Side-chain replacements in a minibinder for a DUF2007 protein

The target is a DUF2007 domain-containing protein from the Bacteroidota/Chlorobiota group.

Target sequence: MDKNMNSDIKLVFAGSRVEGLFLRDLLMDNNIGSIVKDALQSSVQAGWVDGLPEDTIRIFVEDEYFDKAKSLIEEYFANRDKKDD

Starting binder: SIQILRRKLRRLRRMLRRNAGKISPESIRKFRRLFRFVEFIMDELERNGTFTPENDRDLTYILRFLRRRLKRTIEEEGNQ

Co-folded model of the target and the binder:
């Protein structure tokens, strides 16, 4: 029964490394654990090595958090697309 | 430019301080953590010499989001 929990991760963001790292931190502040996949996963330890263009970062969350995580990320994009005052 | 971004972050920290009596301690902690993380990103990009137009754009979006989220939090918790 419990063996399926790890297989139920869902993609909620794919995009730039800077935005992705921020969104991971935002999800964490909202008690949503996430899995980040990119070439720079270890950047916390080694520092920021490159700003290389092969920079698609993908963020996954467990299915039970998908709707909440998606809502937060959609709020982010909605604010990103609005004109500044 | 990174100086413009740092000024925007400073204004957000000031806005948080001015309104700290209106919002919950938990919200204050969350905003402070997010501001520190954005500052960390800017410091790392500057240290590595990797501050690009793409990074500028991304950080601009992030700071815009944080400003609007802080305004909303102040309104919702502060009872205008």
């Amino acid at each position: 029964m419990d063996k399926n929990m790890n297989s139920d991760i869902k993609l909620v963001f794919a995009g730039s490394r800077v935005e992705g790292l921020f969104l991971r931190d935002l999800l964490m502040d909202n008690n949503i654990g996430s899995i980040v996949k990119d070439a720079l996963q270890s950047s916390v330890q080694a520092g920021w090595v490159d700003g290389l263009p092969e920079d698609t970062i993908r963020i996954f969350v467990e299915d039970e958090y998908f709707d909440k995580a998606k809502s937060l990320i959609e709020e982010y994009f909605a604010n990103r697309d609005k004109k500044d005052d | 430019s990174i100086q413009i971004l740092r000024r925007k972050l400073r204004r957000l920290r000031r806005m948080l301080r001015r309104n700290a009596g209106k919002i919950s301690p938990e919200s204050i902690r969350k905003f402070r953590r997010l501001f520190r993380f954005v500052e960390f990103i800017m410091d790392e990009l500057e240290r590595n010499g990797t501050f690009t137009p793409e990074n500028d754009r991304d950080l601009t979006y992030i700071l815009r989001f944080l400003r609007r989220r802080l305004k909303r939090t102040i309104e919702e918790e502060g009872n205008q």

All structures and binding effects here come from computation, not experiment.

Problem: Is the binder's R68V+R72I variant predicted to bind better than the starting design?

Solution: No, it is predicted comparable, so the start remains the running best. On binder helix 3, V68 still touches target N79 and K82 but loses arginine's hydrogen bond to the N79 backbone. I72 gives up a salt bridge to target E75. These polar links appear dispensable.

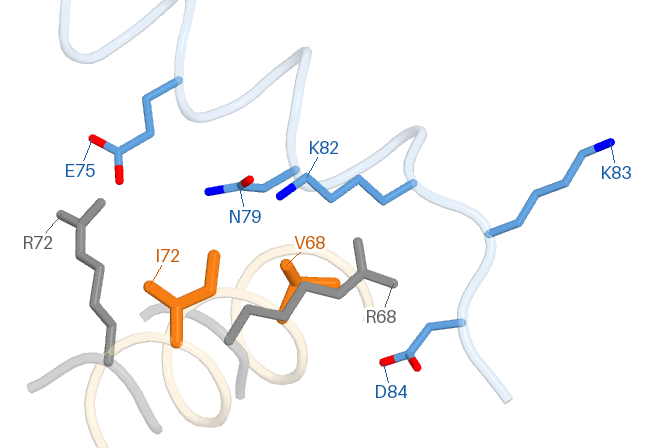
R68V+R72I near target E75, N79 and K82, with old side chains gray, new ones orange and target residues blue. Each close-up shows one of several predicted models, with close polar atoms joined by dashes; only those that persist from model to model count as bonds in the text.

Problem: Could you tell me whether F65Y tends to improve or spoil predicted binding?

Solution: It tends to improve it, and joins the running best. The helix 3 ring keeps target F22, L26, Y76 and N79 as neighbours but leaves E75, while binder L34 gains contact with F22. Tyrosine may suit a greasy patch with a polar rim, though no new hydrogen bond explains the gain.

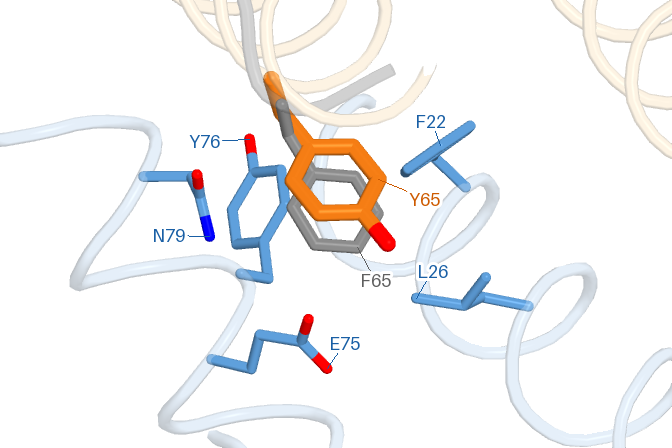
F65Y with target F22, L26, E75, Y76 and N79.

Problem: Tell me plainly whether E26R+I41L is expected to help or harm binding.

Solution: It helps in the model, and both replacements are kept. On helix 2, binder position 26 has no lasting target contact before or after. L41 shifts from target V18 to L21, and binder L45 takes up V18. Broader hydrophobic cover may help, as may added positive charge near an acidic target; this step cannot separate them.

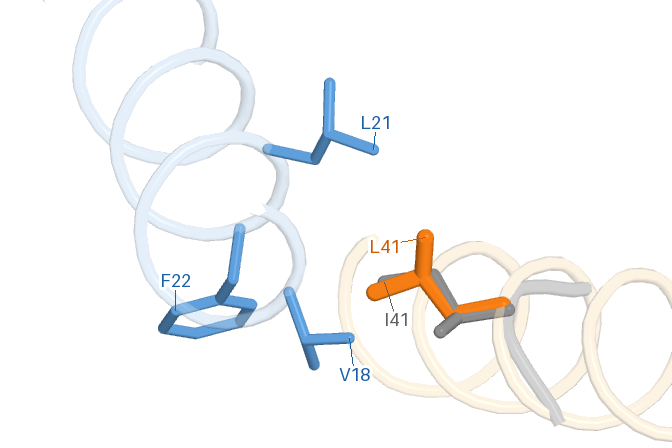
I41L with target V18, L21 and F22.

Problem: Does N55V+I62V+R68M make a better predicted binder?

Solution: No, it is predicted worse and is dropped. On helix 3, V55 settles against target V18, but the shorter V62 no longer reaches that residue. M68 touches target E75 and N79, forfeiting arginine's backbone hydrogen bonds and salt bridge to D84. Since R68 was replaceable earlier, thinner packing at 62 is a plausible cause.

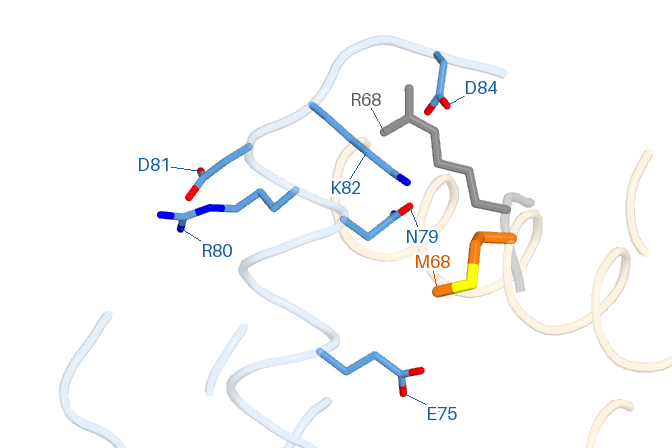
R68M with target E75, N79, K82 and D84.

Problem: Would F37T+E54R+R64N tend to improve or spoil modelled binding?

Solution: It tends to improve it, and all three enter the running best. On helix 2, T37 trades a ring lying across target L21, F22 and D25 for a hydrogen bond to D25. On helix 3, R54 forms a salt bridge with target D55 where glutamate had no steady partner, and N64 preserves the hydrogen bond to the target's R80 backbone. Binder E44 also pairs with target R17. Better polar matching is a likely explanation, with no single replacement isolated.

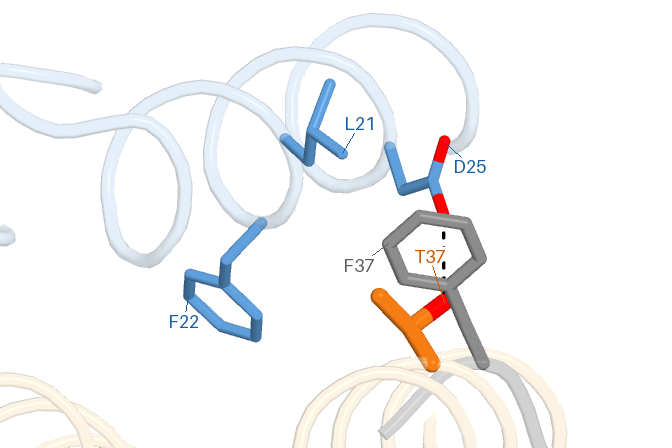
F37T with target L21, F22 and D25.

Problem: Plainly, does R33M+L41I help or harm predicted binding?

Solution: Neither, really, so the running best stands. M33 exchanges a salt bridge with target D29 for contact with D25 and M28, perhaps an even trade. I41 touches target V18 and L21 just as leucine now does, suggesting either shape fits.

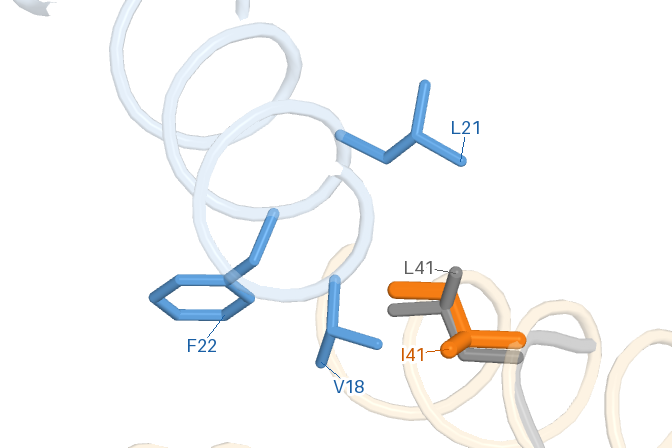
L41I with target V18, L21 and F22.

Problem: Is K30E+Y65K predicted to be the better binder here?

Solution: No, it is predicted far worse and is discarded. E30, on helix 2, puts a negative charge beside target D29. K65 retains target Y76 but loses F22 and L26, and binder L34 and V38 also lose hydrophobic contacts. Charge repulsion and the missing ring could both contribute.

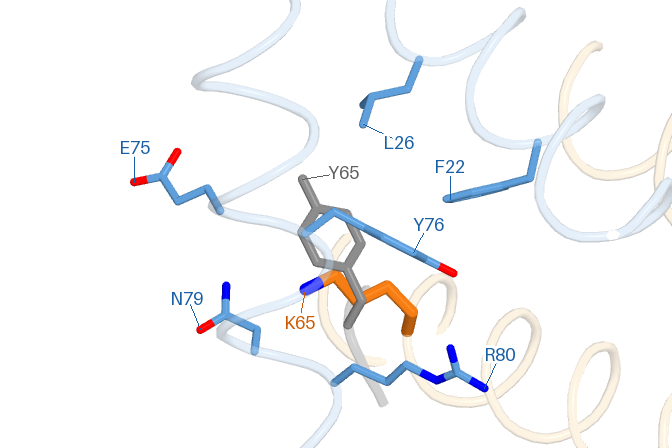
Y65K with target F22, L26 and Y76.

Problem: I would like to know whether L45V tends to improve or spoil predicted binding.

Solution: It seems to do neither, and L45 stays. Leucine on helix 2 rests against target V18, which the shorter valine only grazes. That contact probably adds little, since other binder residues surround V18.

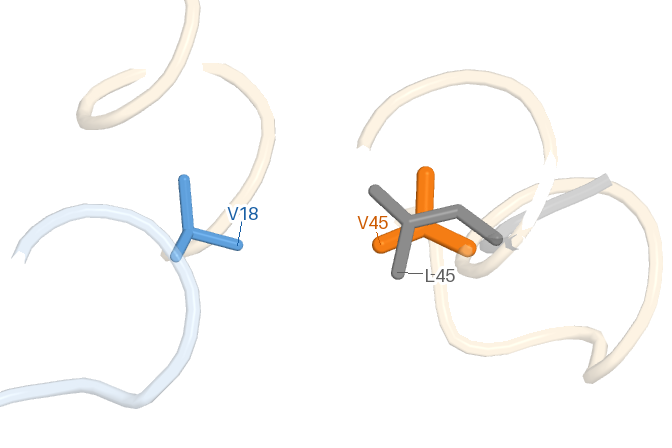
L45V with target V18.

Problem: Tell me whether R54Q+L59V helps or harms binding in the model.

Solution: Neither, and the running best is unchanged. Q54 loses the salt bridge to target D55, and V59 on helix 3 draws back from target V18. Neither contact looks essential, which argues against crediting the earlier gain to that bridge alone.

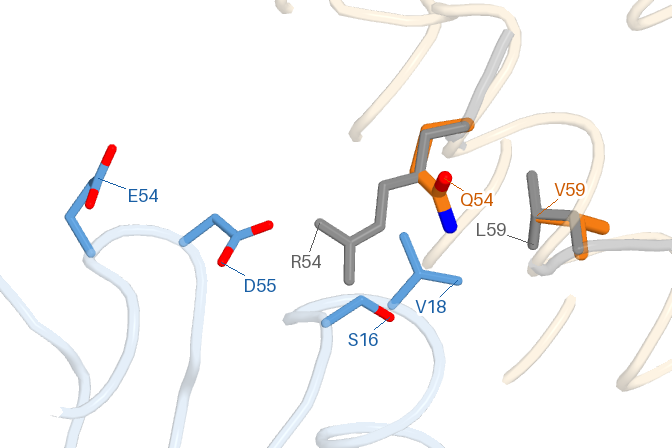
R54Q+L59V with target S16, V18, E54 and D55.

Problem: Is Y65H+R69K predicted to bind better?

Solution: No, it is predicted worse and is set aside. H65 keeps target F22 and Y76 but loses L26, while K69 on helix 3 drops arginine's salt bridge to target E75. That bridge vanished without penalty in earlier steps, so the smaller, more polar ring is the likelier cause.

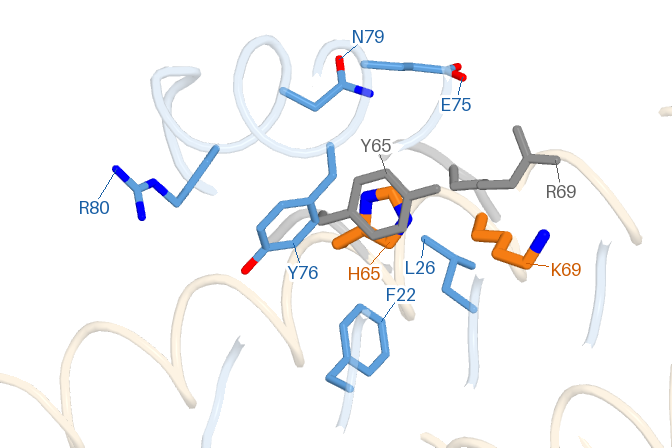
Y65H+R69K with target F22, L26, E75 and Y76.

Problem: Could you say whether K30E+D58Q tends to improve or spoil computed binding?

Solution: It tends to spoil it, so neither replacement is kept. Q58 on helix 3 preserves the hydrogen bond to target S16 and removes a like charge near E19, which looks harmless. E30 again sits against acidic target D29, and binder L45 and N55 slip off V18. K30E is suspect, though it has not been tried alone.

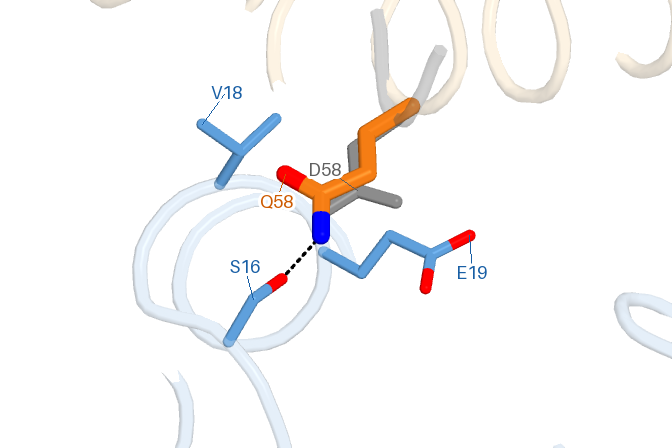
D58Q with target S16, V18 and E19.

Problem: In plain terms, is F40Y+D56E+Y61G expected to help or harm?

Solution: Neither is expected, and the running best holds. Binder Y40 only brushes target R17, and position 56 stays out of contact. G61 removes a helix 3 ring that lay against target R80 and D81, but R80 finds new partners in binder D58 and the R57 backbone, possibly compensating.

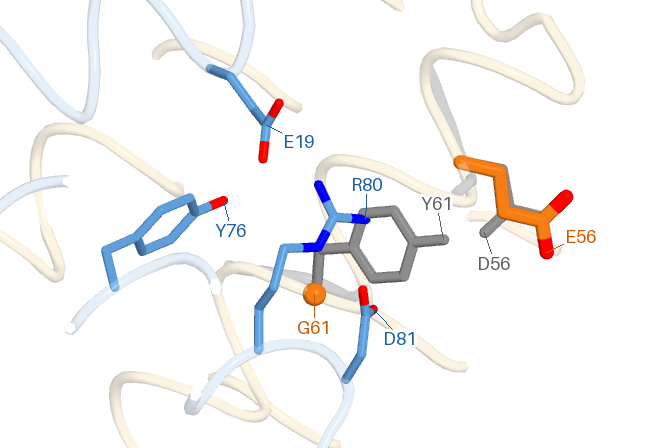
Y61G+D56E with target E19, Y76, R80 and D81.

Problem: Is L59V+R69E the better binder by prediction?

Solution: No, it is predicted comparable and is not adopted. V59 again loosens its hold on target V18. E69 turns the salt bridge with target E75 into a pairing of like charges, yet this is tolerated, perhaps because water screens that edge of the interface.

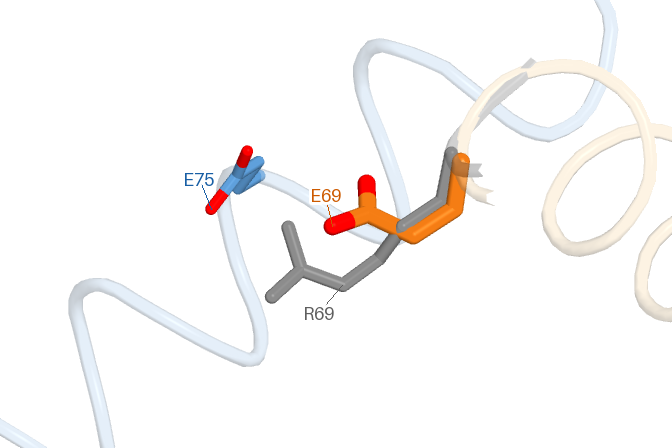
R69E with target E75.

Problem: Please let me know whether E44K tends to improve or spoil predicted binding.

Solution: It seems to do neither, so E44 remains. This helix 2 position loses its salt bridge to target R17. K44 and binder L45 meet target W48 instead, while L41 and L45 leave V18. The new aromatic contact may offset those losses.

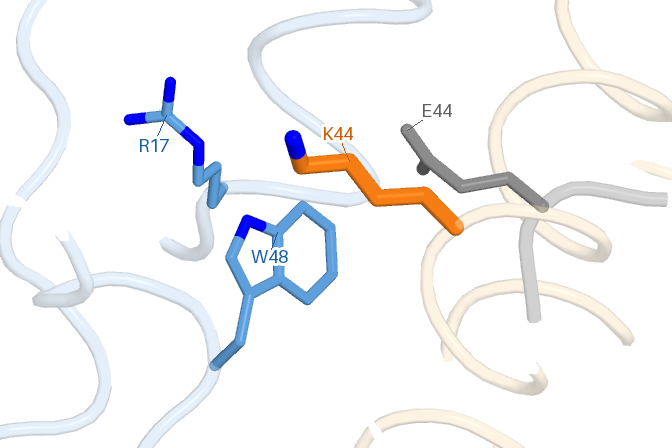
E44K with target R17 and W48.

Problem: Tell me plainly whether K30Q+V38A+E44I helps or harms modelled binding.

Solution: Neither, really, and nothing is carried forward. Q30 hardly reaches target D29, A38 on helix 2 loses target F22, and I44 swaps target R17 for W48. Tolerance of glutamine suggests that position 30 needs no positive charge, even if a negative one may hurt.

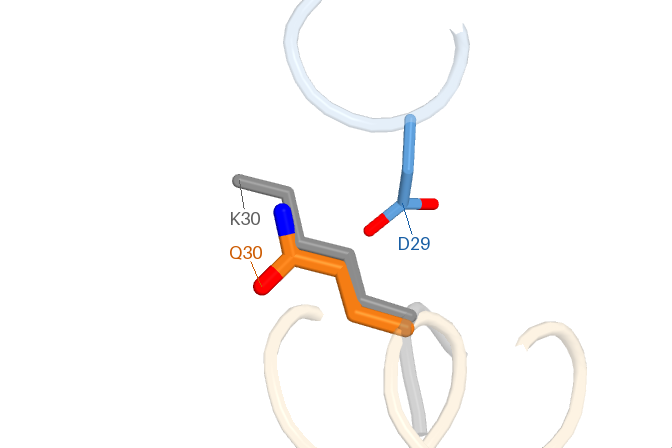
K30Q with target D29.

Problem: Is the I62F variant predicted to be the better binder?

Solution: No, it is predicted far worse, and I62 stays. Phenylalanine meets the same target residues as isoleucine: V18, E19, F22 and Y76. However, binder D58 loses target V18, Y65 loses target L26, and N64 loses its hydrogen bond to the target's R80 backbone. The bulky ring probably overfills this central site and displaces helix 3.

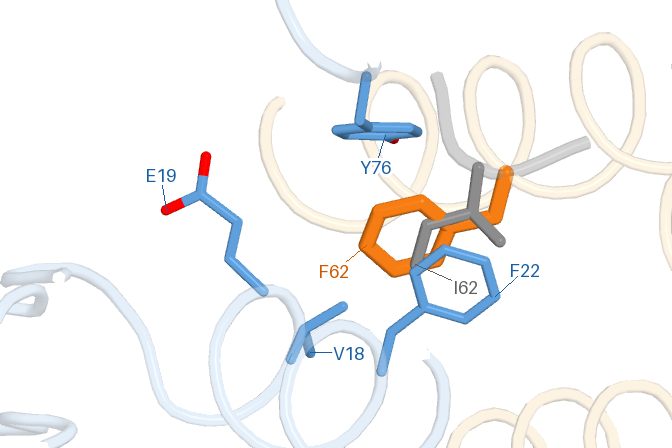
I62F with target V18, E19, F22 and Y76.

The overall best design carries E26R+F37T+I41L+E54R+R64N+F65Y and is predicted to bind far better than the start, with a confidently modelled interface.

Final binder: SIQILRRKLRRLRRMLRRNAGKISPRSIRKFRRLFRTVEFLMDELERNGTFTPRNDRDLTYILNYLRRRLKRTIEEEGNQ

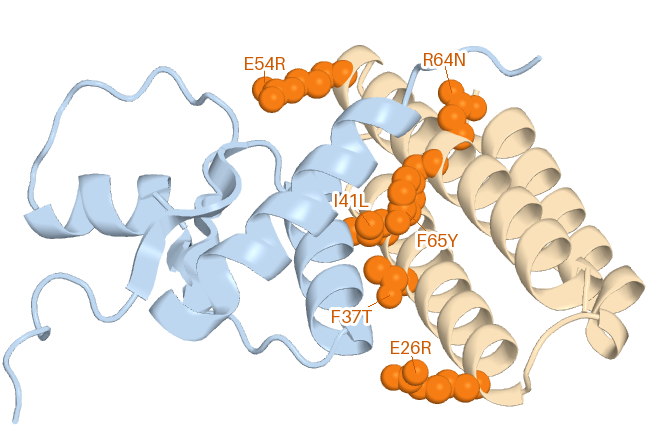
The final complex, with the target pale blue, the binder pale orange and side chains that differ from the start as orange spheres.

The predictions favor close hydrophobic cover of target V18, L21, F22, L26 and Y76. The clearest preferences are isoleucine at binder position 62 and tyrosine at 65, supported by L34, L66 and leucine or isoleucine at 41. Around them, the favored design uses T37 to hydrogen-bond with target D25, D58 with S16, and N64 with the R80 backbone, though their separate contributions are unknown. Binder positions 38, 45, 59 and 61 accept smaller side chains, and the salt bridges at 33, 44, 54 and 69 appear optional.

The predictions argue most directly against a bulky ring at 62. From combined replacements, they also caution against valine there, lysine or histidine at 65, and glutamate at 30 beside target D29.